# Nanobody substitutions at the interface with a DUF7662 domain-containing protein

Target, a DUF7662 domain-containing protein from Bacillales: MRGEKYLQLQQFLKSNGSECITLSFGNIEMILGFKLPDSAYKYSAWWSNNIGSHTQAHSWVDAGYKTQSIQLGNQVIFKKDIIR

Starting nanobody (VHH), numbered sequentially along the chain: QVQLVESGGGLVQPGGSLRLSCAASGIISRILLVGWYRQAPGKQRELVARSMSDGSTIYADSVKGRFTISRDNDKSTVYLQMNSLKPEDTAVYYCNILYQLYGSGDVFDSWGQGTQVTVSS

Predicted structure:
Amino acid sequence: MRGEKYLQLQQFLKSNGSECITLSFGNIEMILGFKLPDSAYKYSAWWSNNIGSHTQAHSWVDAGYKTQSIQLGNQVIFKKDIIR
Amino acid sequence: QVQLVESGGGLVQPGGSLRLSCAASGIISRILLVGWYRQAPGKQRELVARSMSDGSTIYADSVKGRFTISRDNDKSTVYLQMNSLKPEDTAVYYCNILYQLYGSGDVFDSWGQGTQVTVSS
């Protein structure tokens, strides 16, 4: 592995295929096998889709998803980035 | 919500084998992830094995080559074959699924109650 901490989330999203997926923070931690960092709970910017400045964004952007809605400490909605 | 019941735990000598079963009750339209976790006394619950809907599997390094996750979709049952057991494998083992109903974007999870595995000489 290239040290990519959130790869299991990428694999999960790639394998799902749904256009829209709502995951609780608990669901995400079960998928990852470890707790999200405090910054993920505190700052919506942690969930930014900008892969240049937020390396964790690779886990959903490279799976073809973007974060659409963030409720910190509760849930994240991932929407498939559809090519029309 | 889906109910999960684990079985197959027990007491075994080092080097022995056990096969854990996790039977799901209820109607599951789509299983997204199936996992086995364990929790030893005084420790946090840890991932042991995971199987995703595309058939890919992940194992904790401590169990690679010794444990095998599998499932029987016809019976809605998940298995963990545990070979070459060591005292450090002693823990309560839990099965877990993430699933969807009828194409919903909402994800649900269910956990079993746990089954004790004890490896001692």
């Amino acid at each position: 592995m290239r040290g990519e901490k959130y790869l299991q989330l990428q694999q999960f999203l790639k394998s799902n295929g749904s256009e829209c997926i709502t995951l609780s923070f608990g669901n995400i931690e079960m998928i990852l096998g470890f707790k999200l960092p405090d910054s993920a709970y505190k700052y919506s910017a942690w969930w930014s889709n900008n892969i240049g400045s937020h390396t964790q964004a690779h886990s959903w952007v490279d799976a073809g998803y973007k974060t659409q809605s963030i409720q910190l400490g509760n849930q994240v909605i991932f929407k498939k980035d559809i090519i029309r | 919500q889906v109910q999960l019941v684990e079985s197959g735990g027990g007491l075994v000598q080092p080097g022995g084998s056990l096969r854990l079963s996790c039977a799901a009750s209820g109607i599951i339209s789509r299983i997204l992830l199936v996992g086995w976790y364990r929790q030893a006394p005084g420790k946090q619950r840890e991932l042991v094995a995971r199987s995703m809907s595309d058939g890919s599997t992940i194992y904790a390094d401590s169990v690679k080559g010794r444990f095998t996750i599998s499932r029987d979709n016809d019976k809605s049952t998940v298995y963990l074959q545990m070979n070459s057991l060591k005292p450090e494998d002693t823990a309560v083992y839990y099965c877990n699924i993430l699933y969807q109903l009828y194409g919903s974007g909402d994800v649900f999870d269910s956990w079993g109650q746990g089954t004790q595995v004890t490896v001692s000489s």

All structures and binding outcomes are computed predictions, and none has been tested by experiment.

## CDR3 and the neighboring loops

The prediction for D109N is probably no real difference in affinity. Binder Asp109, in CDR3, only grazes target Asn27 and Met30, and asparagine does the same, so the charge seems to matter little. The starting design remains the parent sequence.

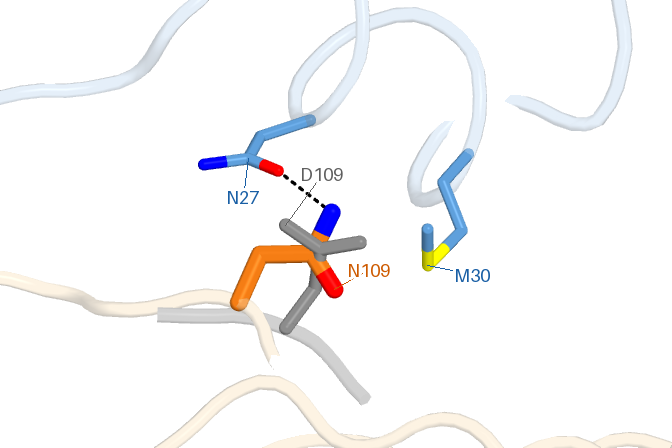
D109N beside target Asn27 and Met30, with the old side chain in gray, the new one in orange and target residues in blue. Only one of the repeated predictions is pictured each time, with dashes for its possible hydrogen bonds; the discussion ignores those that don't recur across predictions.

S56T/Q100L has a neutral predicted influence on binding and is not retained. Neither serine nor threonine at CDR2 position 56 engages the target consistently. In CDR3, leucine gives up only the marginal contact of Gln100 with target Asn16 and Ser18.

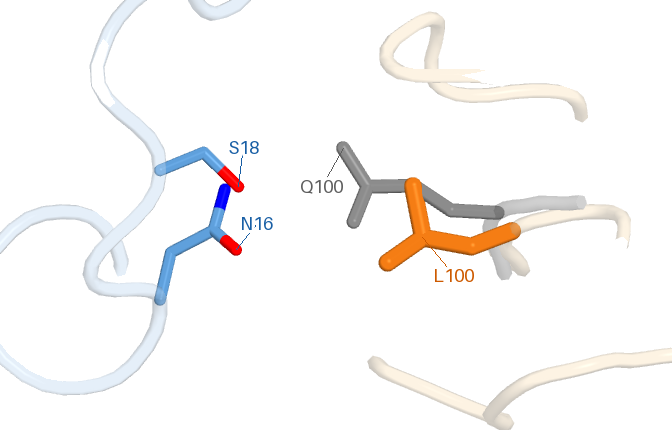
Q100L with target Asn16 and Ser18.

L32Y/L98K compromises predicted affinity and is discarded. In the parent sequence, Leu32 of CDR1 rests against target Phe12 and Asn16, and Leu98 of CDR3 against target Phe12 and Ile31. The variant cannot be placed reliably on the target. A bulky ring or a charge may disrupt this largely hydrophobic patch, but their effects cannot be separated.

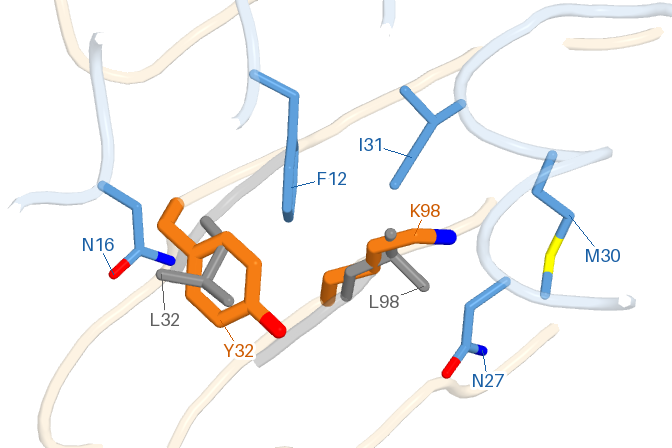
L32Y/L98K laid onto the earlier design's pose, with target Phe12, Asn16, Asn27, Met30 and Ile31.

## CDR3 along the target strand, with accompanying CDR2 sites

For S56V/G105S, the modelled result is a probable gain in affinity, and the variant becomes the parent sequence. Binder Gly105 forms a backbone-to-backbone hydrogen bond with Thr22 in a target strand. Serine keeps it, adds hydrogen bonding to Thr22 and contacts target Cys20, although binder Leu33 loses contact with target Ile31. Val56 has no persistent partner, making the serine the more visible explanation, though neither substitution is tested alone.

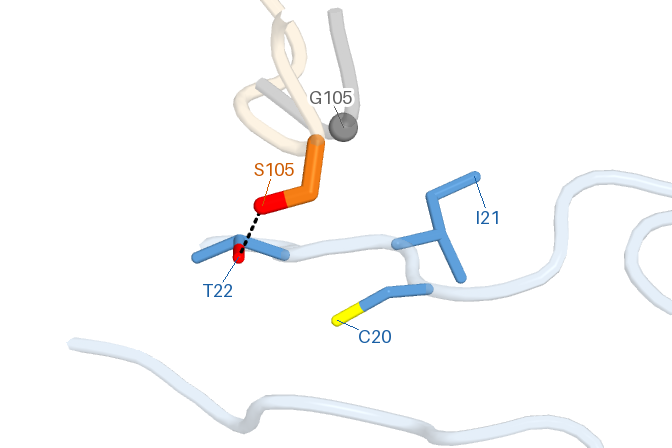
G105S with target Cys20, Ile21 and Thr22.

M52D/V107Y strongly disfavors binding in the model and is dropped. Binder Met52, in CDR2, lies against Gln11 and Phe12 of a target helix. Binder Val107 contacts target Ile21 and Leu23 and pairs with the Thr22 backbone. No dependable complex emerges for the variant, plausibly because aspartate puts a charge beside an aromatic ring or because tyrosine crowds the strand.

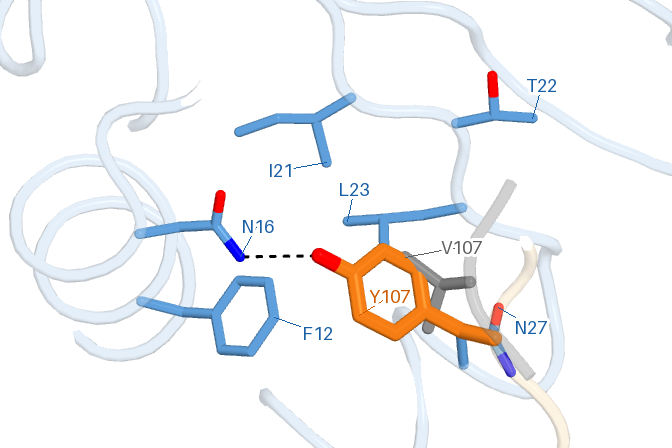
V107Y with target Phe12, Asn16, Ile21, Thr22, Leu23 and Asn27.

The S105F substitution spares predicted affinity, and serine stays. Phenylalanine preserves the contact with target Cys20 and the backbone pairing with target Thr22. The serine's additional bond to Thr22 disappears, as does one between binder Gln100 and target Ser18. The hydroxyl therefore appears dispensable.

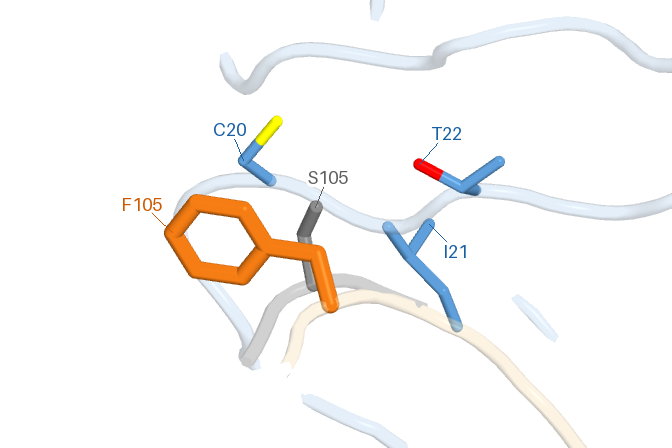
S105F with target Cys20, Ile21 and Thr22.

The computed verdict on F108I is a likely gain in affinity, and it is carried forward. Neither side chain at this CDR3 position makes lasting contact with the target, and neighboring binder Val107 loses its packing against target Ile21. The contacts do not explain the gain; an effect on loop shape is possible.

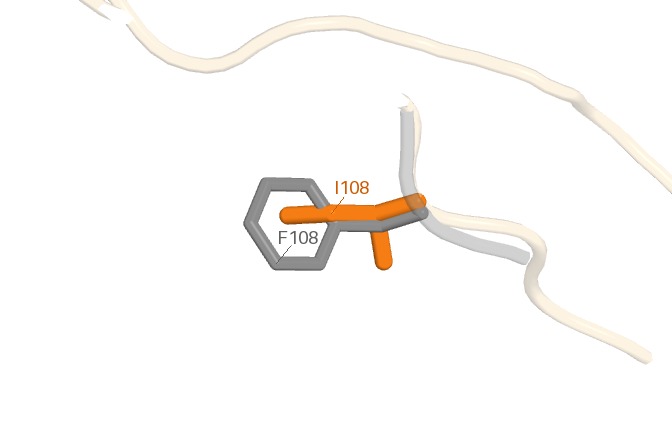
F108I, with no target residue close enough to be drawn.

Q100A is predicted to disfavor binding and is not kept. In the current parent sequence, Gln100 hydrogen-bonds to target Ser18 and the Cys20 backbone, both beyond the reach of alanine. New contacts from binder Arg30, Ser53 and Val107 do not compensate. Since leucine was tolerated in an earlier background, the cost may reflect lost side-chain bulk as well as lost bonds.

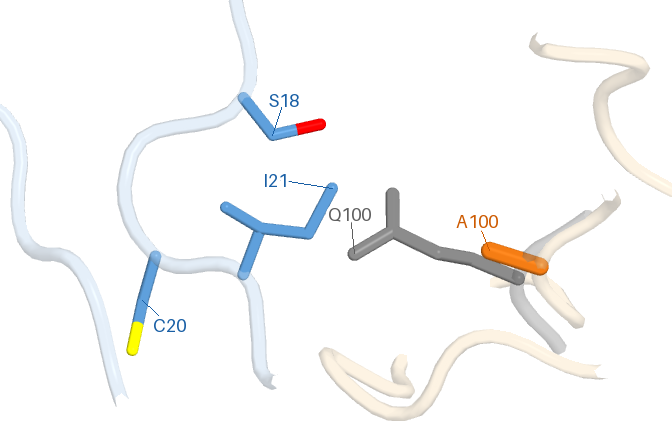
Q100A with target Ser18, Cys20 and Ile21.

## The helical face around target Phe12 and Ile31

L32I/S53G/L98Y leaves predicted affinity about the same and is not adopted. Binder Ile32 reproduces the leucine's contacts with target Phe12 and Asn16. Binder Tyr98 keeps target Phe12 and Ile31 while exchanging Met30 for Asn27, which suggests room for a ring. In CDR2, Gly53 loses the serine's hydrogen bond to the target Ser15 backbone. Small gains and losses may cancel.

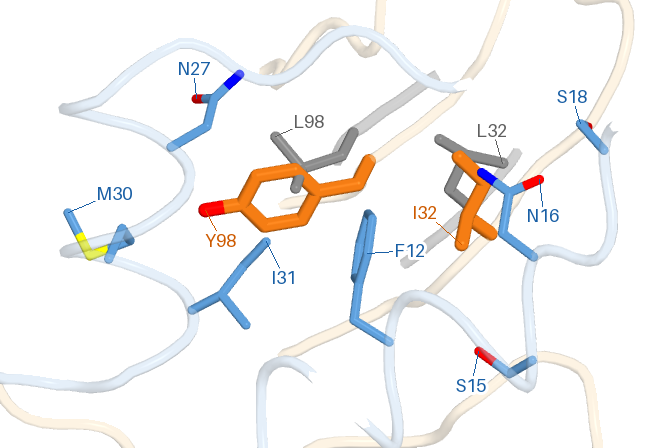
L32I and L98Y with target Phe12, Ser15, Asn16, Ser18, Asn27, Met30 and Ile31.

For L32W/L98D/V107L, the prediction is probably a large loss in affinity, and the parent sequence stands. The variant has no credible docked arrangement. The original binder residues cover target Phe12, Asn16, Leu23, Met30 and Ile31. Burying aspartate on this mostly nonpolar surface should be costly, though the larger side chains at 32 and 107 could also be responsible.

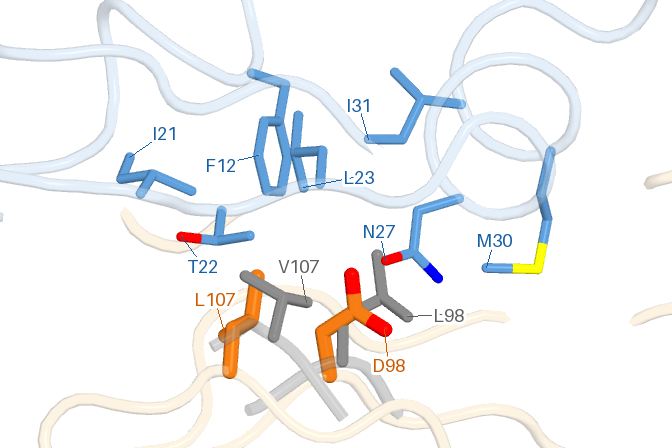
L98D and V107L laid onto the earlier design's pose, with target Phe12, Ile21, Thr22, Leu23, Asn27, Met30 and Ile31.

R50W/S105T is neutral for modelled binding and is not retained. Arg50, in CDR2, hydrogen-bonds to target Gln8 and the backbone of Met30 and Ile31, and also lies against Ile31. Tryptophan keeps the Ile31 backbone bond and leans on Gln8, while binder Thr105 preserves the strand pairing. The binder framework gains contacts through Tyr37 and Leu47, perhaps offsetting those that binder Ser53 and Asp54 lose with target Ser15.

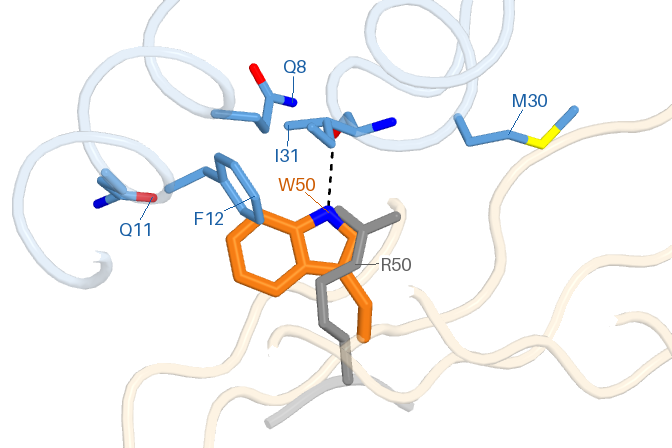
R50W with target Gln8, Gln11, Phe12, Met30 and Ile31.

## CDR2 and the target helix bearing Gln11

The M52F substitution greatly boosts predicted affinity and enters the parent sequence. Phenylalanine contacts the same target residues as methionine, Gln11 and Phe12, but its neighbors engage more fully. Binder Ser53 gains a hydrogen bond to target Ser15, Asp54 gains one to target Gln11, and Val56 now rests against Gln11. The rigid, flat ring probably seats CDR2 more snugly on the helix.

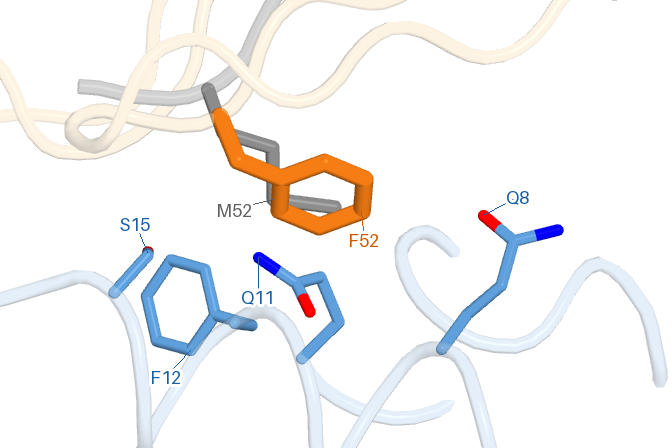
M52F with target Gln8, Gln11, Phe12 and Ser15.

R50V/D54F reads as a probable large loss in computed affinity and is rejected. Valine is too short and nonpolar to maintain any of the target contacts of binder Arg50. Binder Phe54 trades the aspartate's bond to target Gln11 for packing against Gln11 and Phe12, still touching Ser15. Binder Phe52 shifts from Gln11 and Phe12 to target Ile31, and binder Leu33 loses Phe12, suggesting that the pair unseats a favorable arrangement.

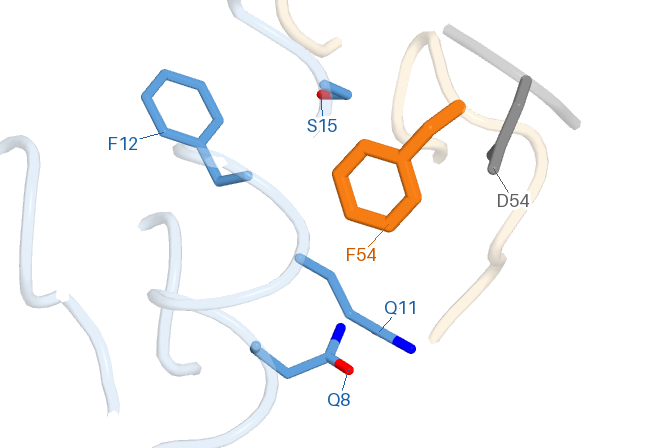
D54F with target Gln8, Gln11, Phe12 and Ser15, the old binder laid onto the new pose.

## CDR3 and the target helix bearing Met30

L98F/Q100L/D109L favors binding in the model, and all three substitutions are carried forward. Binder Phe98 keeps the leucine's contacts with target Phe12, Met30 and Ile31 and adds Asn27. Binder Leu109 settles against Met30, which aspartate only skimmed, and framework Tyr37 joins it. Binder Leu100 forfeits the glutamine's hydrogen bonds and merely brushes target Ser18 and Ile21. Broader hydrophobic coverage plausibly outweighs that loss, although no single substitution can be credited.

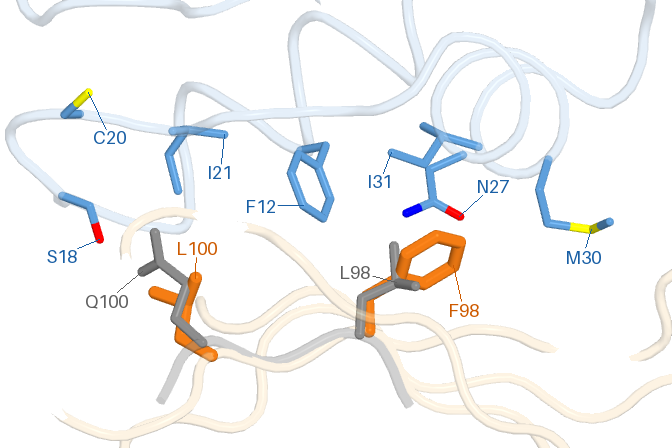
L98F and Q100L with target Phe12, Ser18, Cys20, Ile21, Asn27, Met30 and Ile31.

## CDR1, CDR2 and the surroundings of target Phe12

L33W/S53K severely compromises predicted affinity and is discarded. Binder Leu33 touches target Phe12, and tryptophan extends this to Gln8 and Ile31. However, binder Phe52 loses Phe12, and binder Arg30 and Asp54 lose their bonds to target Asn16 and Gln11, respectively. Lysine also abolishes the hydrogen bonding of binder Ser53 to target Ser15. The added bulk may gain local contact at the expense of the surrounding fit.

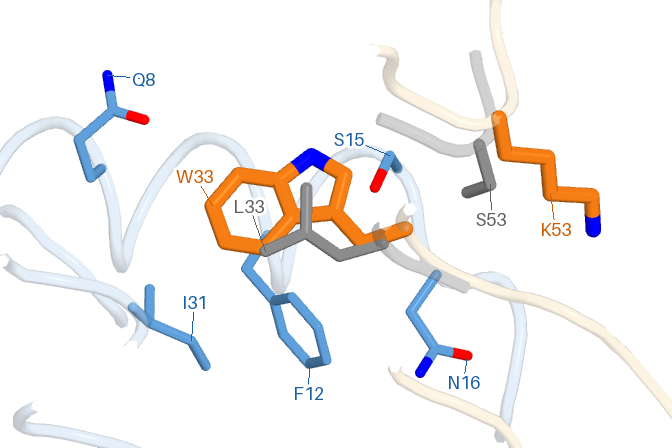
L33W/S53K with target Gln8, Phe12, Ser15, Asn16 and Ile31.

The prediction for L32Y/F52D is most likely a large drop in affinity, so neither substitution is kept. Both original binder residues contact target Phe12, with Phe52 also covering Gln11, and the variant yields no trustworthy binding mode. Each substitution has appeared in an earlier unfavorable pair. This fits a need for nonpolar packing of the proper size, without showing which change costs more.

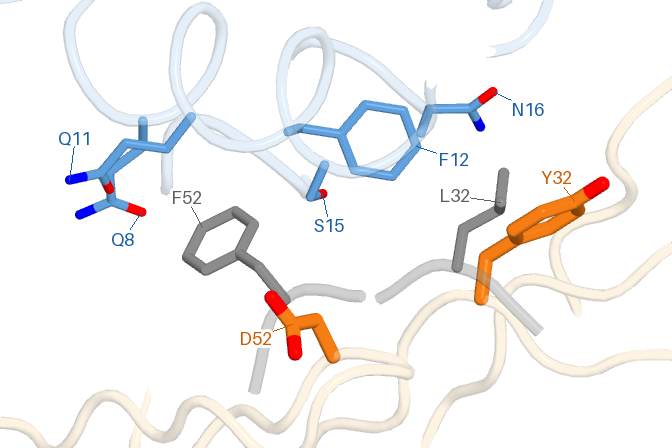
L32Y/F52D with target Gln8, Gln11, Phe12, Ser15 and Asn16.

I58V has a neutral influence on predicted binding, and isoleucine stays. Binder Ile58, in CDR2, leans on target Gln8, which the shorter valine scarcely reaches. This contact seems to contribute little.

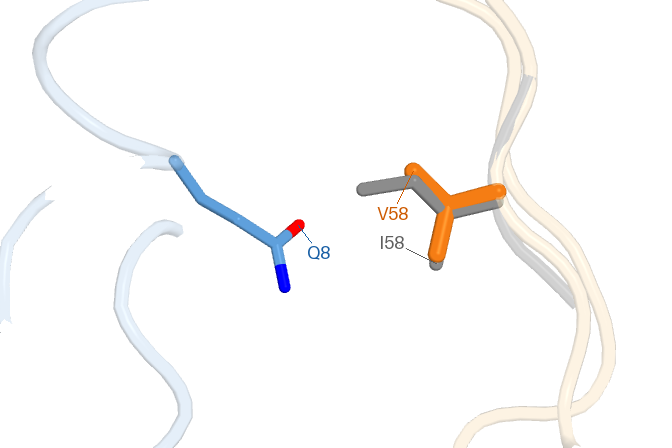
I58V with target Gln8.

L32N/N96M/L109F sharply reduces predicted affinity and is dropped. Binder Asn32 still touches target Phe12 and adds a hydrogen bond to Asn16. In CDR3, Met96 loses the asparagine's faint contact with target Met30, while Phe109 reaches both Met30 and Asn27. Binder Tyr37 and Val107 lose target Met30 and Ile21, respectively. A polar amide beside Phe12 or crowding near Met30 may be costly, but the contacts do not readily explain so large a decline.

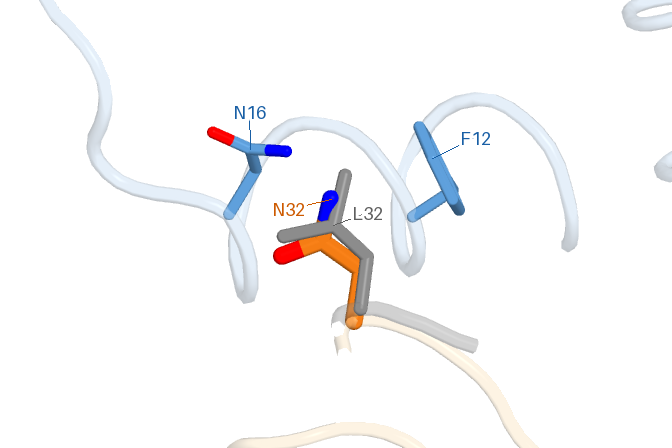
L32N with target Phe12 and Asn16.

For L32M/F52Y/S105R, the model indicates probably no real difference in affinity, and the parent sequence is unchanged. Binder Met32 keeps target Phe12 and also reaches Asn16 and Ile21. Binder Tyr52 preserves the ring's packing and hydrogen-bonds to target Gln8, while binder Arg105 retains the serine's contacts with target Cys20 and Thr22. Binder Asp106 gains a bond to Thr22, but Tyr37 loses target Met30. The added contacts bring no evident net benefit.

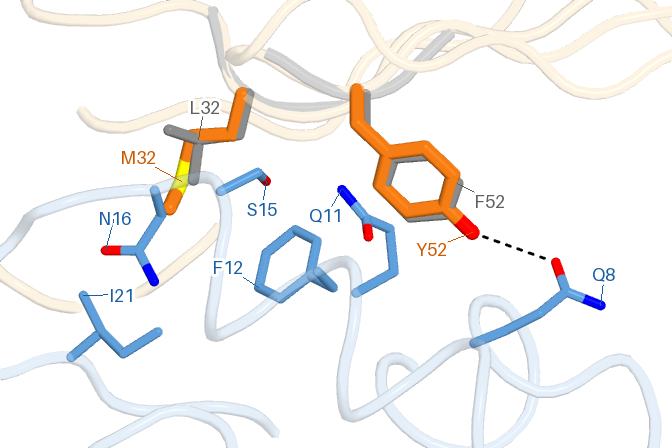
L32M and F52Y with target Gln8, Gln11, Phe12, Ser15, Asn16 and Ile21.

## The complete interface

The best design carries M52F/S56V/L98F/Q100L/G105S/F108I/D109L. It is predicted to bind far better than the starting nanobody, with a confidently modelled interface.

Final sequence: QVQLVESGGGLVQPGGSLRLSCAASGIISRILLVGWYRQAPGKQRELVARSFSDGVTIYADSVKGRFTISRDNDKSTVYLQMNSLKPEDTAVYYCNIFYLLYGSSDVILSWGQGTQVTVSS

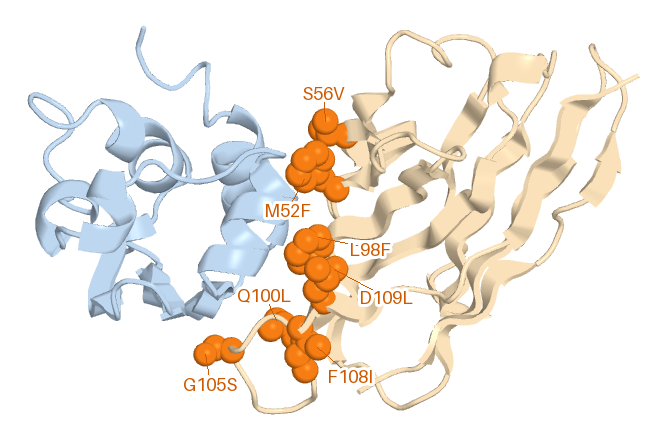
The whole final complex, with the target in pale blue, the binder in pale orange and side chains that differ from the start as orange spheres.

The predictions favor hydrophobic coverage of target Phe12, Met30 and Ile31. Binder Leu32, Leu33, Phe52, Phe98 and Val107 surround Phe12. Phe98 also spans Met30 and Ile31, and Tyr37, Leu109 and Trp111 cover Met30. The clearest single preference is phenylalanine over methionine at binder position 52. Position 98 accepts leucine or an aromatic ring, and position 32 suits a medium nonpolar side chain such as leucine, isoleucine or methionine.

Hydrogen bonds border this core. Binder Arg30 engages target Asn16 and Ser18, Arg50 reaches Gln8 and the backbone of Met30 and Ile31, Ser53 engages Ser15, and Asp54 engages Gln11. Binder positions 105 and 107 pair with target Thr22 through the backbone, which may explain why 105 accepts such varied side chains. Isoleucine is favored over phenylalanine at 108 despite making no direct contact.

The predictions argue against charge at binder positions 52 and 98, large rings at 32 and 33, enlargement of Val107, and shortening to valine at 50 or alanine at 100. Only the last is tested in isolation, so the others remain inferences. Overall, the favored side chains add to the packing while leaving the neighboring contacts in place.